Biochemist: How does a nanobody grip a site that mixes greasy side chains, exposed backbone and charges of both signs? That is the problem posed by this TonB C-terminal domain-containing protein from Burkholderiales.

Target: MVPSPLPAQPTPSQAETDKDYVVDAAKHLYAAYPMRIYKGKMPPLLYGVTIVETEVDAEGKILDVRIKRPGAAPEVAPWVTAMIRRAGPFPAPAKMGKATFTDIWLVHKSGNFQLDTLTEGQH

Starting nanobody: QVQLQESGGGLVQAGSSLRLACAATGSTIKNYQVGWYRQAPGKQRGMVAIINAKGETDYADSVKGRFTISRDNAKNTVYLQMNSLKPEDTATYYCHANHLYRRGGRRVLDEYWGQGTQVTVSS

The predicted pose of the binder on its target:
């Protein structure tokens, strides 16, 4: 296993709303999985499109991960859930006390992904 | 408001061919990615073939060279031609359509499933 170099305690988020917090959460996920980021515009064929909602407490500890849309390939939603949980804790939502955020995981057949929040577009 | 109706399933002997159709009503699916997925009892649903709006395709390794997905936008229908059928192809086959597009700077997902058609291949 090649460990990803996550900070042991991520820098607290300065976000004041869930909409701003999702950007910090997405950047945290990218930092956790740098070898899994699909670089550039996503190709037009998508293996998985998963919409997931995540809830974190005041310290950034994951309270819940809820799949809103699992996507067509059934293994993708469990994989996304595991990726999110392994990336915890998230940046503490220091100005909010708690954060709930939703993102779309755009998953390529290779297993690489982009988050809609940080997407580089699609061909 | 898309409804998908699969047809063309049945009981056939190994080595036979079948053509499945996924007919859409309510709205055009010309801009959708459409796929066939199959599930045998006690097994996880798996991707069989996908086709996007531009006609680009991908297939599961287990069906490459035997199955062909195609679309006829004038009939609002997607087909799966299944040749050289094997007992391992026995499953319920489901049609899936999605359209991932931008609204207000974010991606929005329209997604629909059919109810499935049974394919049974006897030895």
């Amino acid at each position: 296993m090649v460990p990803s170099p996550l900070p042991a305690q991520p820098t607290p988020s300065q976000a004041e709303t869930d909409k701003d917090y999702v950007v910090d959460a997405a950047k945290h996920l990218y930092a956790a999985y740098p070898m899994r980021i699909y670089k550039g515009k996503m190709p037009p064929l998508l293996y998985g499109v998963t919409i997931v909602e995540t809830e974190v407490d005041a310290e950034g500890k994951i309270l819940d991960v809820r799949i809103k849309r699992p996507g067509a390939a059934p293994e993708v939603a469990p994989w996304v859930t595991a990726m999110i949980r392994r990336a915890g804790p998230f940046p503490a939502p220091a100005k909010m006390g708690k954060a709930t955020f939703t993102d779309i995981w755009l998953v390529h057949k290779s297993g690489n992904f982009q988050l809609d929040t940080l997407t580089e577009g699609q061909h | 408001q898309v409804q998908l109706q699969e047809s063309g399933g049945g009981l056939v002997q190994a080595g036979s061919s079948l053509r499945l159709a996924c007919a859409a009503t309510g709205s055009t699916i010309k801009n959708y990615q459409v796929g066939w997925y199959r599930q045998a009892p006690g097994k996880q649903r798996g991707m069989v073939a996908i086709i996007n709006a531009k006609g680009e395709t991908d297939y599961a390794d287990s069906v490459k060279g035997r199955f062909t997905i195609s679309r006829d936008n004038a009939k609002n229908t997607v087909y799966l031609q299944m040749n050289s059928l094997k007992p391992e192809d026995t499953a319920t086959y489901y049609c899936h359509a999605n359209h991932l597009y931008r609204r207000g700077g974010r991606r929005v997902l329209d997604e629909y499933w059919g109810q499935g058609t049974q394919v049974t291949v006897s030895s």

Structural biologist: It has to cover the nonpolar surface while giving buried polar groups partners. All structures and binding effects here come from a model's scoring of the interface, not from measurement. Numbering is sequential along each chain, without an antibody scheme. Each candidate mutates the reference, the best nanobody so far.

Biochemist: Take Gln33→Val/Leu109→Tyr. In CDR1, Gln33 hydrogen-bonds to the backbone of target Leu46. In CDR3, Leu109 rests on target Val49 and Ile51, with a backbone hydrogen bond to Arg69.

Structural biologist: It comes out behind in the prediction. Tyrosine still covers that patch, but both hydrogen bonds go, which may explain the loss.

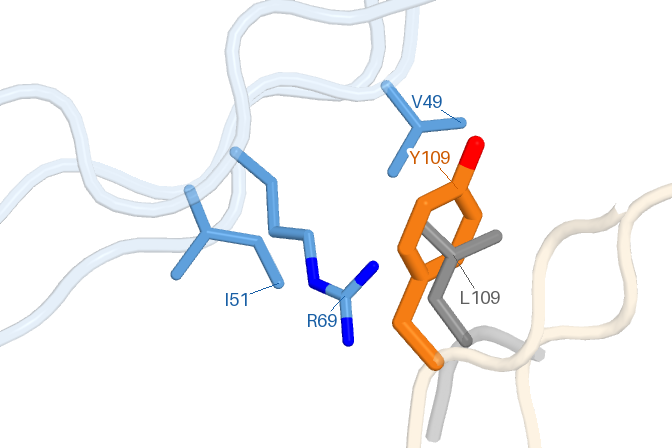
Leu109→Tyr beside target Val49, Ile51 and Arg69, with the old side chain gray, the new one orange and target residues blue. The close-ups each come from a single predicted structure, whose polar contacts are dashed; the description keeps to bonds found in a majority of the models.

Biochemist: And Ile51→Leu/Leu109→Arg? The binder's Ile51, in CDR2, only grazes target Leu45.

Structural biologist: Predicted affinity is lower. Arginine hydrogen-bonds to target Val49's backbone but leaves target Ile51, probably a poor trade on a nonpolar patch.

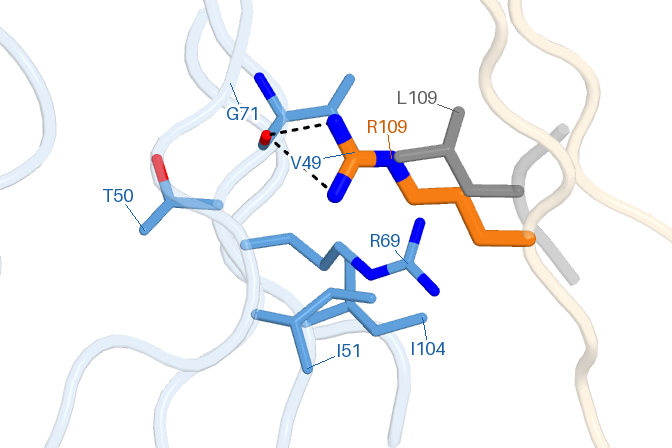
Leu109→Arg near target Val49, Ile51 and Arg69.

Biochemist: What about Asn52→Lys/Glu56→Val in CDR2? Asn52 lies against target Leu45, while Glu56 brushes Pro44 and Leu45.

Structural biologist: It is far inferior by the score. The model finds no reliable docking arrangement, so contacts cannot explain why.

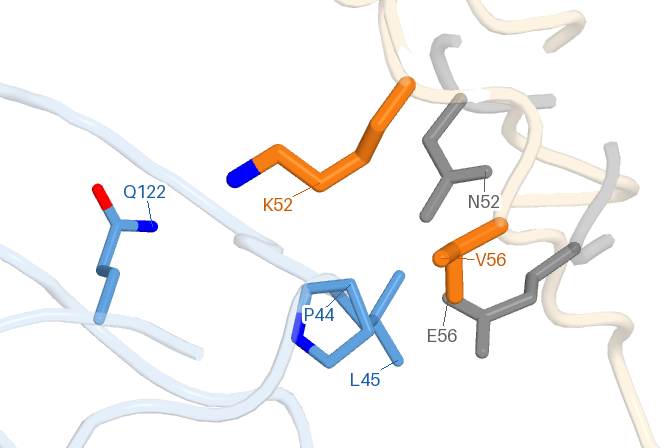
Asn52→Lys/Glu56→Val near target Pro44 and Leu45.

Biochemist: Gln33→Val/Arg107→His? CDR3's Arg107 forms a salt bridge with target Asp116 and a hydrogen bond with Gln122.

Structural biologist: That is predicted to be very damaging, and the pose is uncertain. Histidine, shorter and mostly neutral, is presumably a poor partner for aspartate, though Gln33 is missing too.

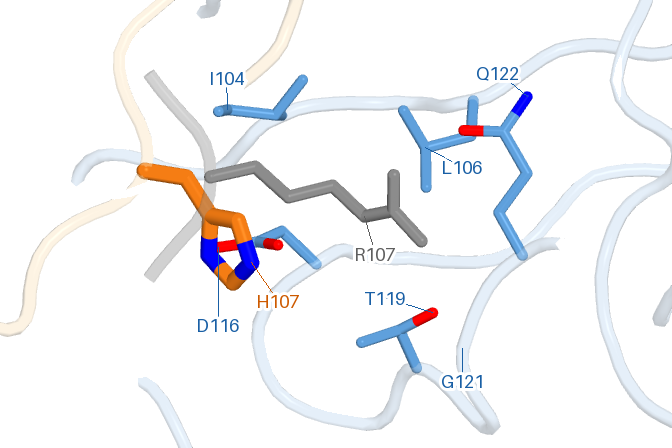
Arg107→His overlaid on the reference pose, near target Asp116 and Gln122.

Biochemist: Asn52→Tyr/Tyr59→Gly/Arg107→Leu? Two of those touch target Leu45 and Asp116 respectively, while Tyr59 has no lasting contact.

Structural biologist: Predicted affinity is much lower, with no trustworthy pose. Leucine cannot form a salt bridge, but any of the three mutations could be responsible.

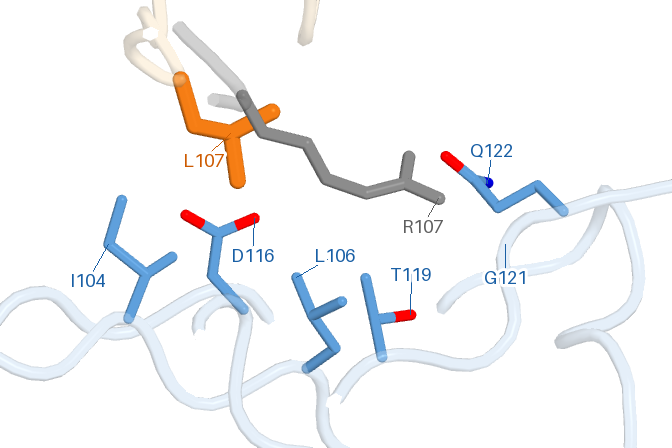
Arg107→Leu near target Ile104, Asp116 and Gln122.

Biochemist: Gln33→Trp/Ile51→Ala, replacing the partner of target Leu46 and the residue grazing Leu45?

Structural biologist: This falls far behind in the prediction, without a dependable placement. Tryptophan may be unable to reproduce glutamine's hydrogen bond, and alanine could loosen CDR2.

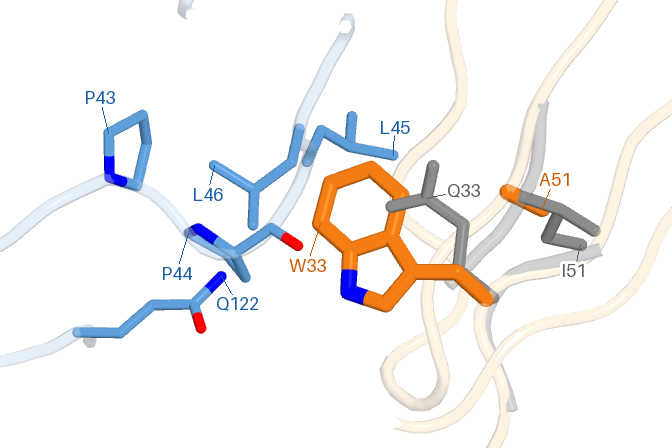
Gln33→Trp/Ile51→Ala overlaid on the reference pose, near target Pro44, Leu45 and Leu46.

Biochemist: Gln33→Trp/Glu111→Gln? Glu111, in CDR3, makes a salt bridge to target Arg69.

Structural biologist: It is predicted to weaken binding greatly, and the docking is unresolved. Removing the charge facing Arg69 plausibly compounds the loss of Gln33.

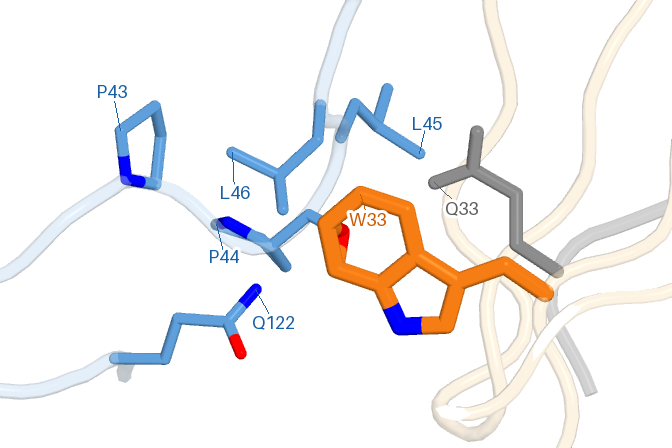
Gln33→Trp near target Pro44, Leu45 and Leu46.

Biochemist: Asn52→Asp/Lys54→Asp? Asn52 touches target Leu45, and Lys54 barely reaches His123.

Structural biologist: This comes out ahead in the prediction and becomes the reference. Asp52 contacts target Pro44 and Leu45 and hydrogen-bonds to Leu45's backbone, while Asp54 skims Pro44. Binder Arg107 gains target Ile104 but loses Gln122. A short acceptor may suit this exposed backbone, though the mutations are not separated.

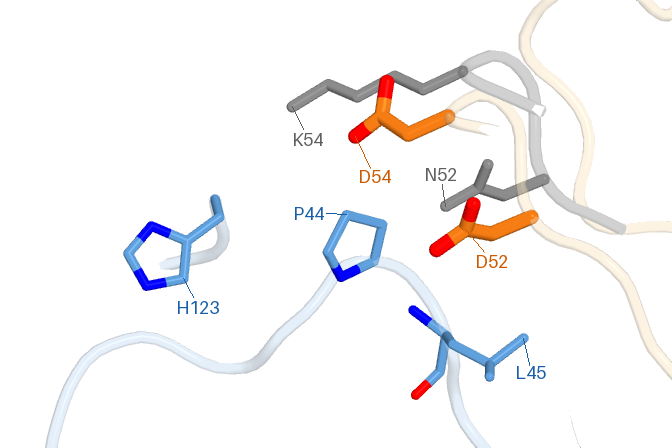
Asn52→Asp/Lys54→Asp near target Pro44, Leu45 and His123.

Biochemist: Glu56→Asp/His96→Asn/Glu111→Met? They respectively brush target Leu45, rest on Ala72 and pair with Arg69.

Structural biologist: By the score, it is inferior. Asn96 hardly reaches target Ala72, and Met111 lies against Gly71 with no salt bridge. Either loss could matter.

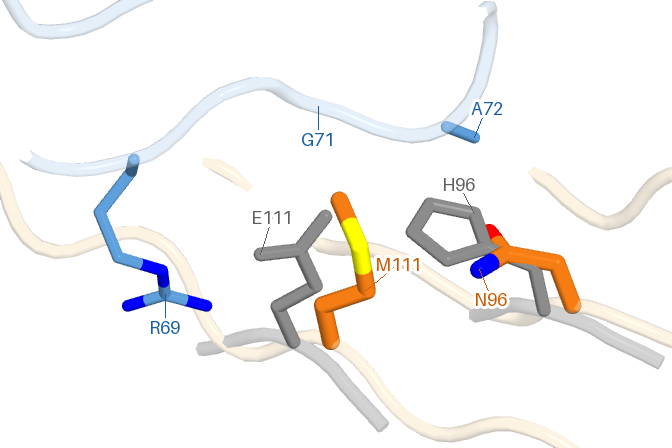
Glu111→Met/His96→Asn near target Arg69, Gly71 and Ala72.

Biochemist: Leu109→Phe/Glu111→Ser, where the old residues cover target Val49 and Ile51 and engage Arg69?

Structural biologist: Predicted affinity drops sharply. Phenylalanine keeps leucine's partners, but serine scarcely touches target Arg69. The missing charge pair is a likely cost, although the ring may also fit poorly.

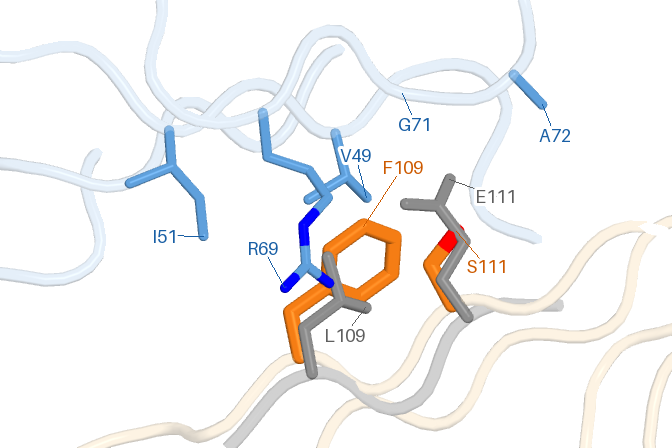
Leu109→Phe/Glu111→Ser near target Val49, Ile51 and Arg69.

Biochemist: Thr57→Val/Leu109→Lys? Thr57 sits in CDR2, at the fringe of target Leu45.

Structural biologist: The pair is predicted to be strongly damaging. Val57 stays peripheral. Like arginine, lysine bonds to target Val49's backbone and abandons Ile51. Binder Glu111 also loses its salt bridge, perhaps disturbed by the new positive charge.

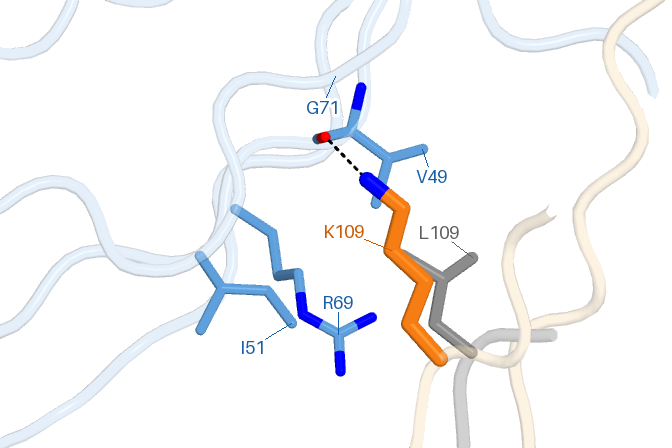
Leu109→Lys near target Val49, Ile51 and Arg69.

Biochemist: Ile50→Leu/Arg102→Asn/Glu111→Trp? Besides Glu111's salt bridge, Ile50 leans on target Leu45, and Arg102 brushes Asp116 and Thr119.

Structural biologist: It ends up far behind in the prediction. Leu50 keeps its contact and Asn102 has none. Tryptophan lies against target Arg69 and Gly71, but packing apparently cannot replace the charge.

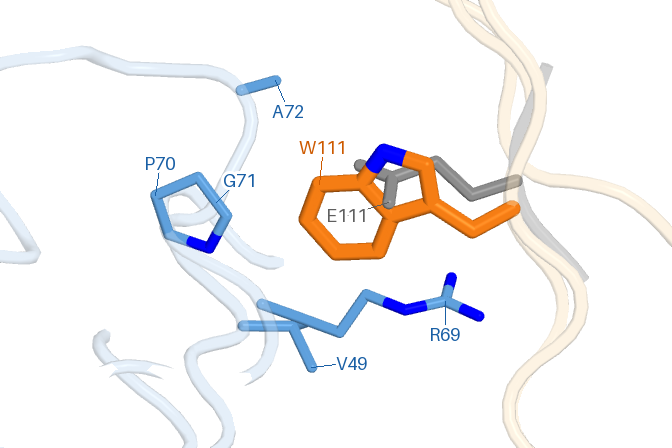
Glu111→Trp near target Arg69, Gly71 and Ala72.

Biochemist: Thr57→Ala/Asn98→Gln? Thr57 grazes target Leu45, and CDR3's Asn98 has no steady partner.

Structural biologist: These are predicted to be advantageous, and both join the reference. Ala57 remains marginal, while the longer Gln98 just reaches target Leu46 and Val49. Such faint contacts do not really explain the gain.

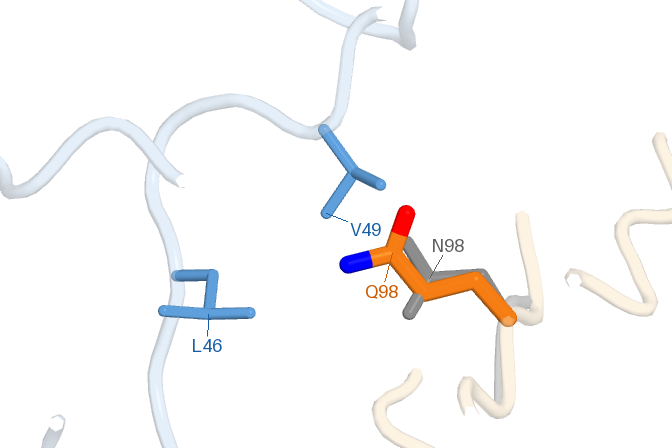
Asn98→Gln near target Leu46 and Val49.

Biochemist: Asp58→Arg/Leu109→Phe? CDR2's Asp58 forms a salt bridge with target Lys109, and the binder's Leu109 covers its usual patch.

Structural biologist: Predicted binding weakens severely. Phenylalanine preserves leucine's contacts, but Arg58 puts positive charge beside target Lys109, suggesting repulsion. Binder Met47 also loses touch with target Tyr47.

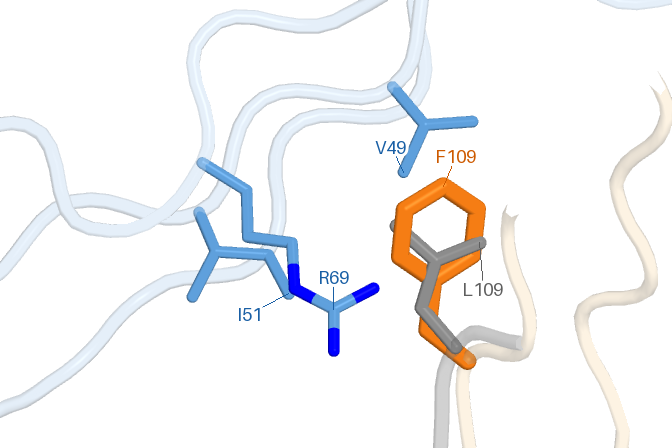
Leu109→Phe near target Val49, Ile51 and Arg69.

Biochemist: Gln98→Tyr/Arg107→Gln? Gln98 skims target Leu46 and Val49, while Arg107 touches Ile104 and pairs with Asp116.

Structural biologist: The score makes it markedly inferior. Tyrosine settles against target Val49, and Gln107 hydrogen-bonds to Asp116. A neutral bond probably falls short of the salt bridge, consistent with the histidine and leucine candidates.

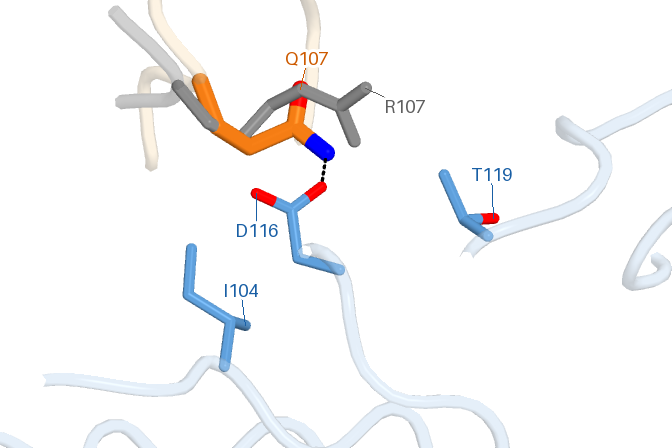
Arg107→Gln near target Ile104, Asp116 and Thr119.

Biochemist: Thr28→Ser/Asp58→Leu/Gly105→Ser? Only Asp58 has a steady contact, its salt bridge to target Lys109.

Structural biologist: Predicted affinity is higher, so this is the new reference. Leu58 packs against target Leu45 and Lys109, and neither serine makes a steady contact. Binder Arg107 adds a backbone hydrogen bond to target Asp116 and regains Gln122, but leaves Ile104. Nonpolar packing may repay the lost salt bridge without arginine's repulsion, though the serines could act indirectly.

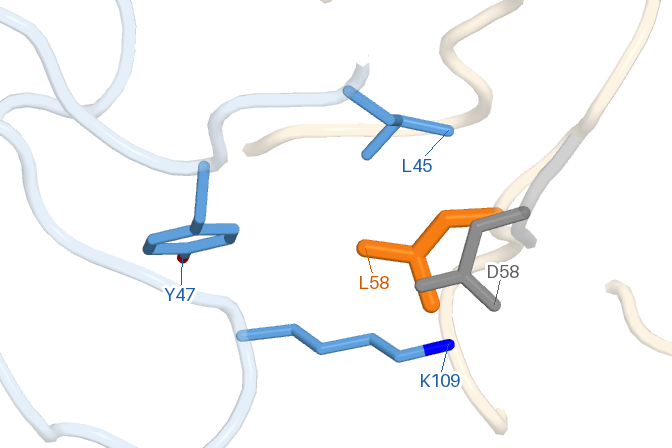
Asp58→Leu near target Leu45, Tyr47 and Lys109.

Biochemist: Asp52→Gln/Leu109→Pro? Asp52 lies against target Pro44 and Leu45, and Leu109 against Val49 and Ile51.

Structural biologist: This is predicted to weaken binding considerably. Gln52 bonds to target Pro44's backbone, and proline keeps the nonpolar patch while adding Ile104 and a backbone bond to Arg69. Yet binder Glu111 loses its salt bridge, perhaps because proline reshapes the loop.

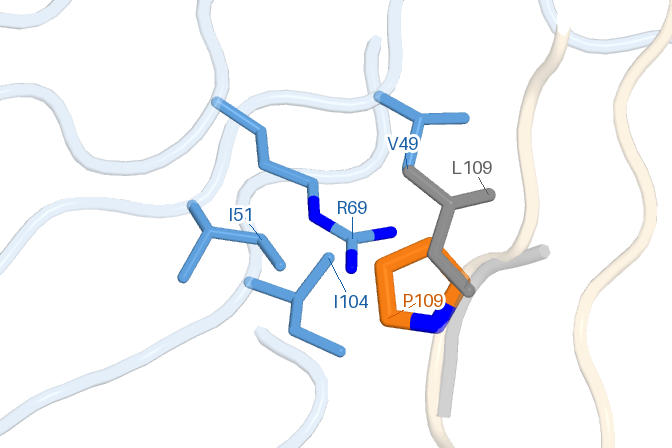
Leu109→Pro near target Val49, Ile51, Arg69 and Ile104.

Biochemist: Ile50→Leu/Asp54→Lys? Ile50 rests on target Leu45, and Asp54 barely meets Pro44.

Structural biologist: They are predicted to be tolerated, about level with the reference, which stays. Leu50 adds target Tyr47, and Lys54 packs against Pro44. Restoring lysine at no apparent cost hints that Asp52 mattered more than Asp54 earlier.

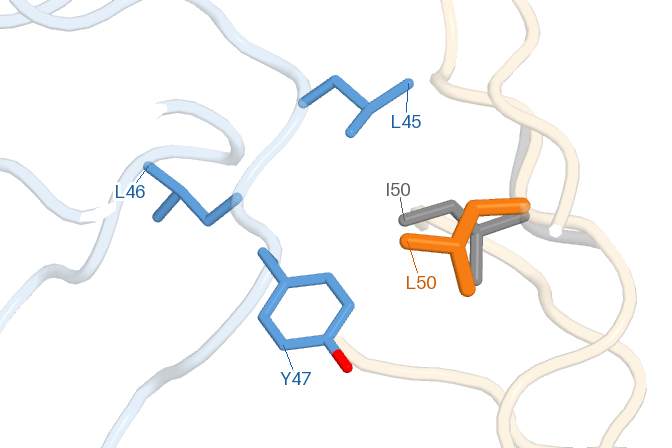
Ile50→Leu near target Leu45, Leu46 and Tyr47.

Biochemist: Which design is best overall?

Structural biologist: The one carrying Thr28→Ser/Asn52→Asp/Lys54→Asp/Thr57→Ala/Asp58→Leu/Asn98→Gln/Gly105→Ser. It is far superior to the start by the score, with a confidently modelled interface.

Final nanobody: QVQLQESGGGLVQAGSSLRLACAATGSSIKNYQVGWYRQAPGKQRGMVAIIDADGEALYADSVKGRFTISRDNAKNTVYLQMNSLKPEDTATYYCHAQHLYRRGSRRVLDEYWGQGTQVTVSS

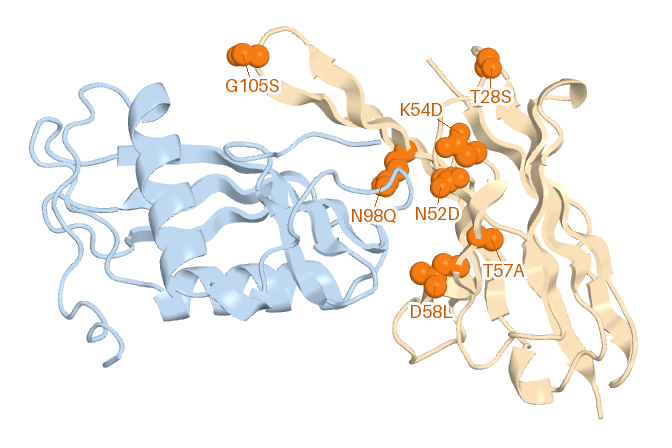
The whole final complex, with the target pale blue, the binder pale orange and side chains that differ from the start as orange spheres.

Biochemist: So what does this target want from a binder?

Structural biologist: The predictions favor two charge pairs: binder Arg107 with target Asp116, and binder Glu111 with target Arg69. Between those binder positions, they favor Leu109 on target Val49 and Ile51. At the target's Pro44–Leu46 loop, they favor Gln33 bonding to the backbone, a short aspartate at 52 and aliphatic side chains at 50 and 58. Binder Tyr37, Arg45, His96 and Trp113 surround target Ala72, although only His96 is varied.

The predictions argue against neutralizing 107 or 111, replacing Gln33 with a hydrophobic residue, putting a charged, aromatic or proline residue at 109, or facing target Lys109 with a positive charge. Because every candidate combines mutations, each preference remains an inference.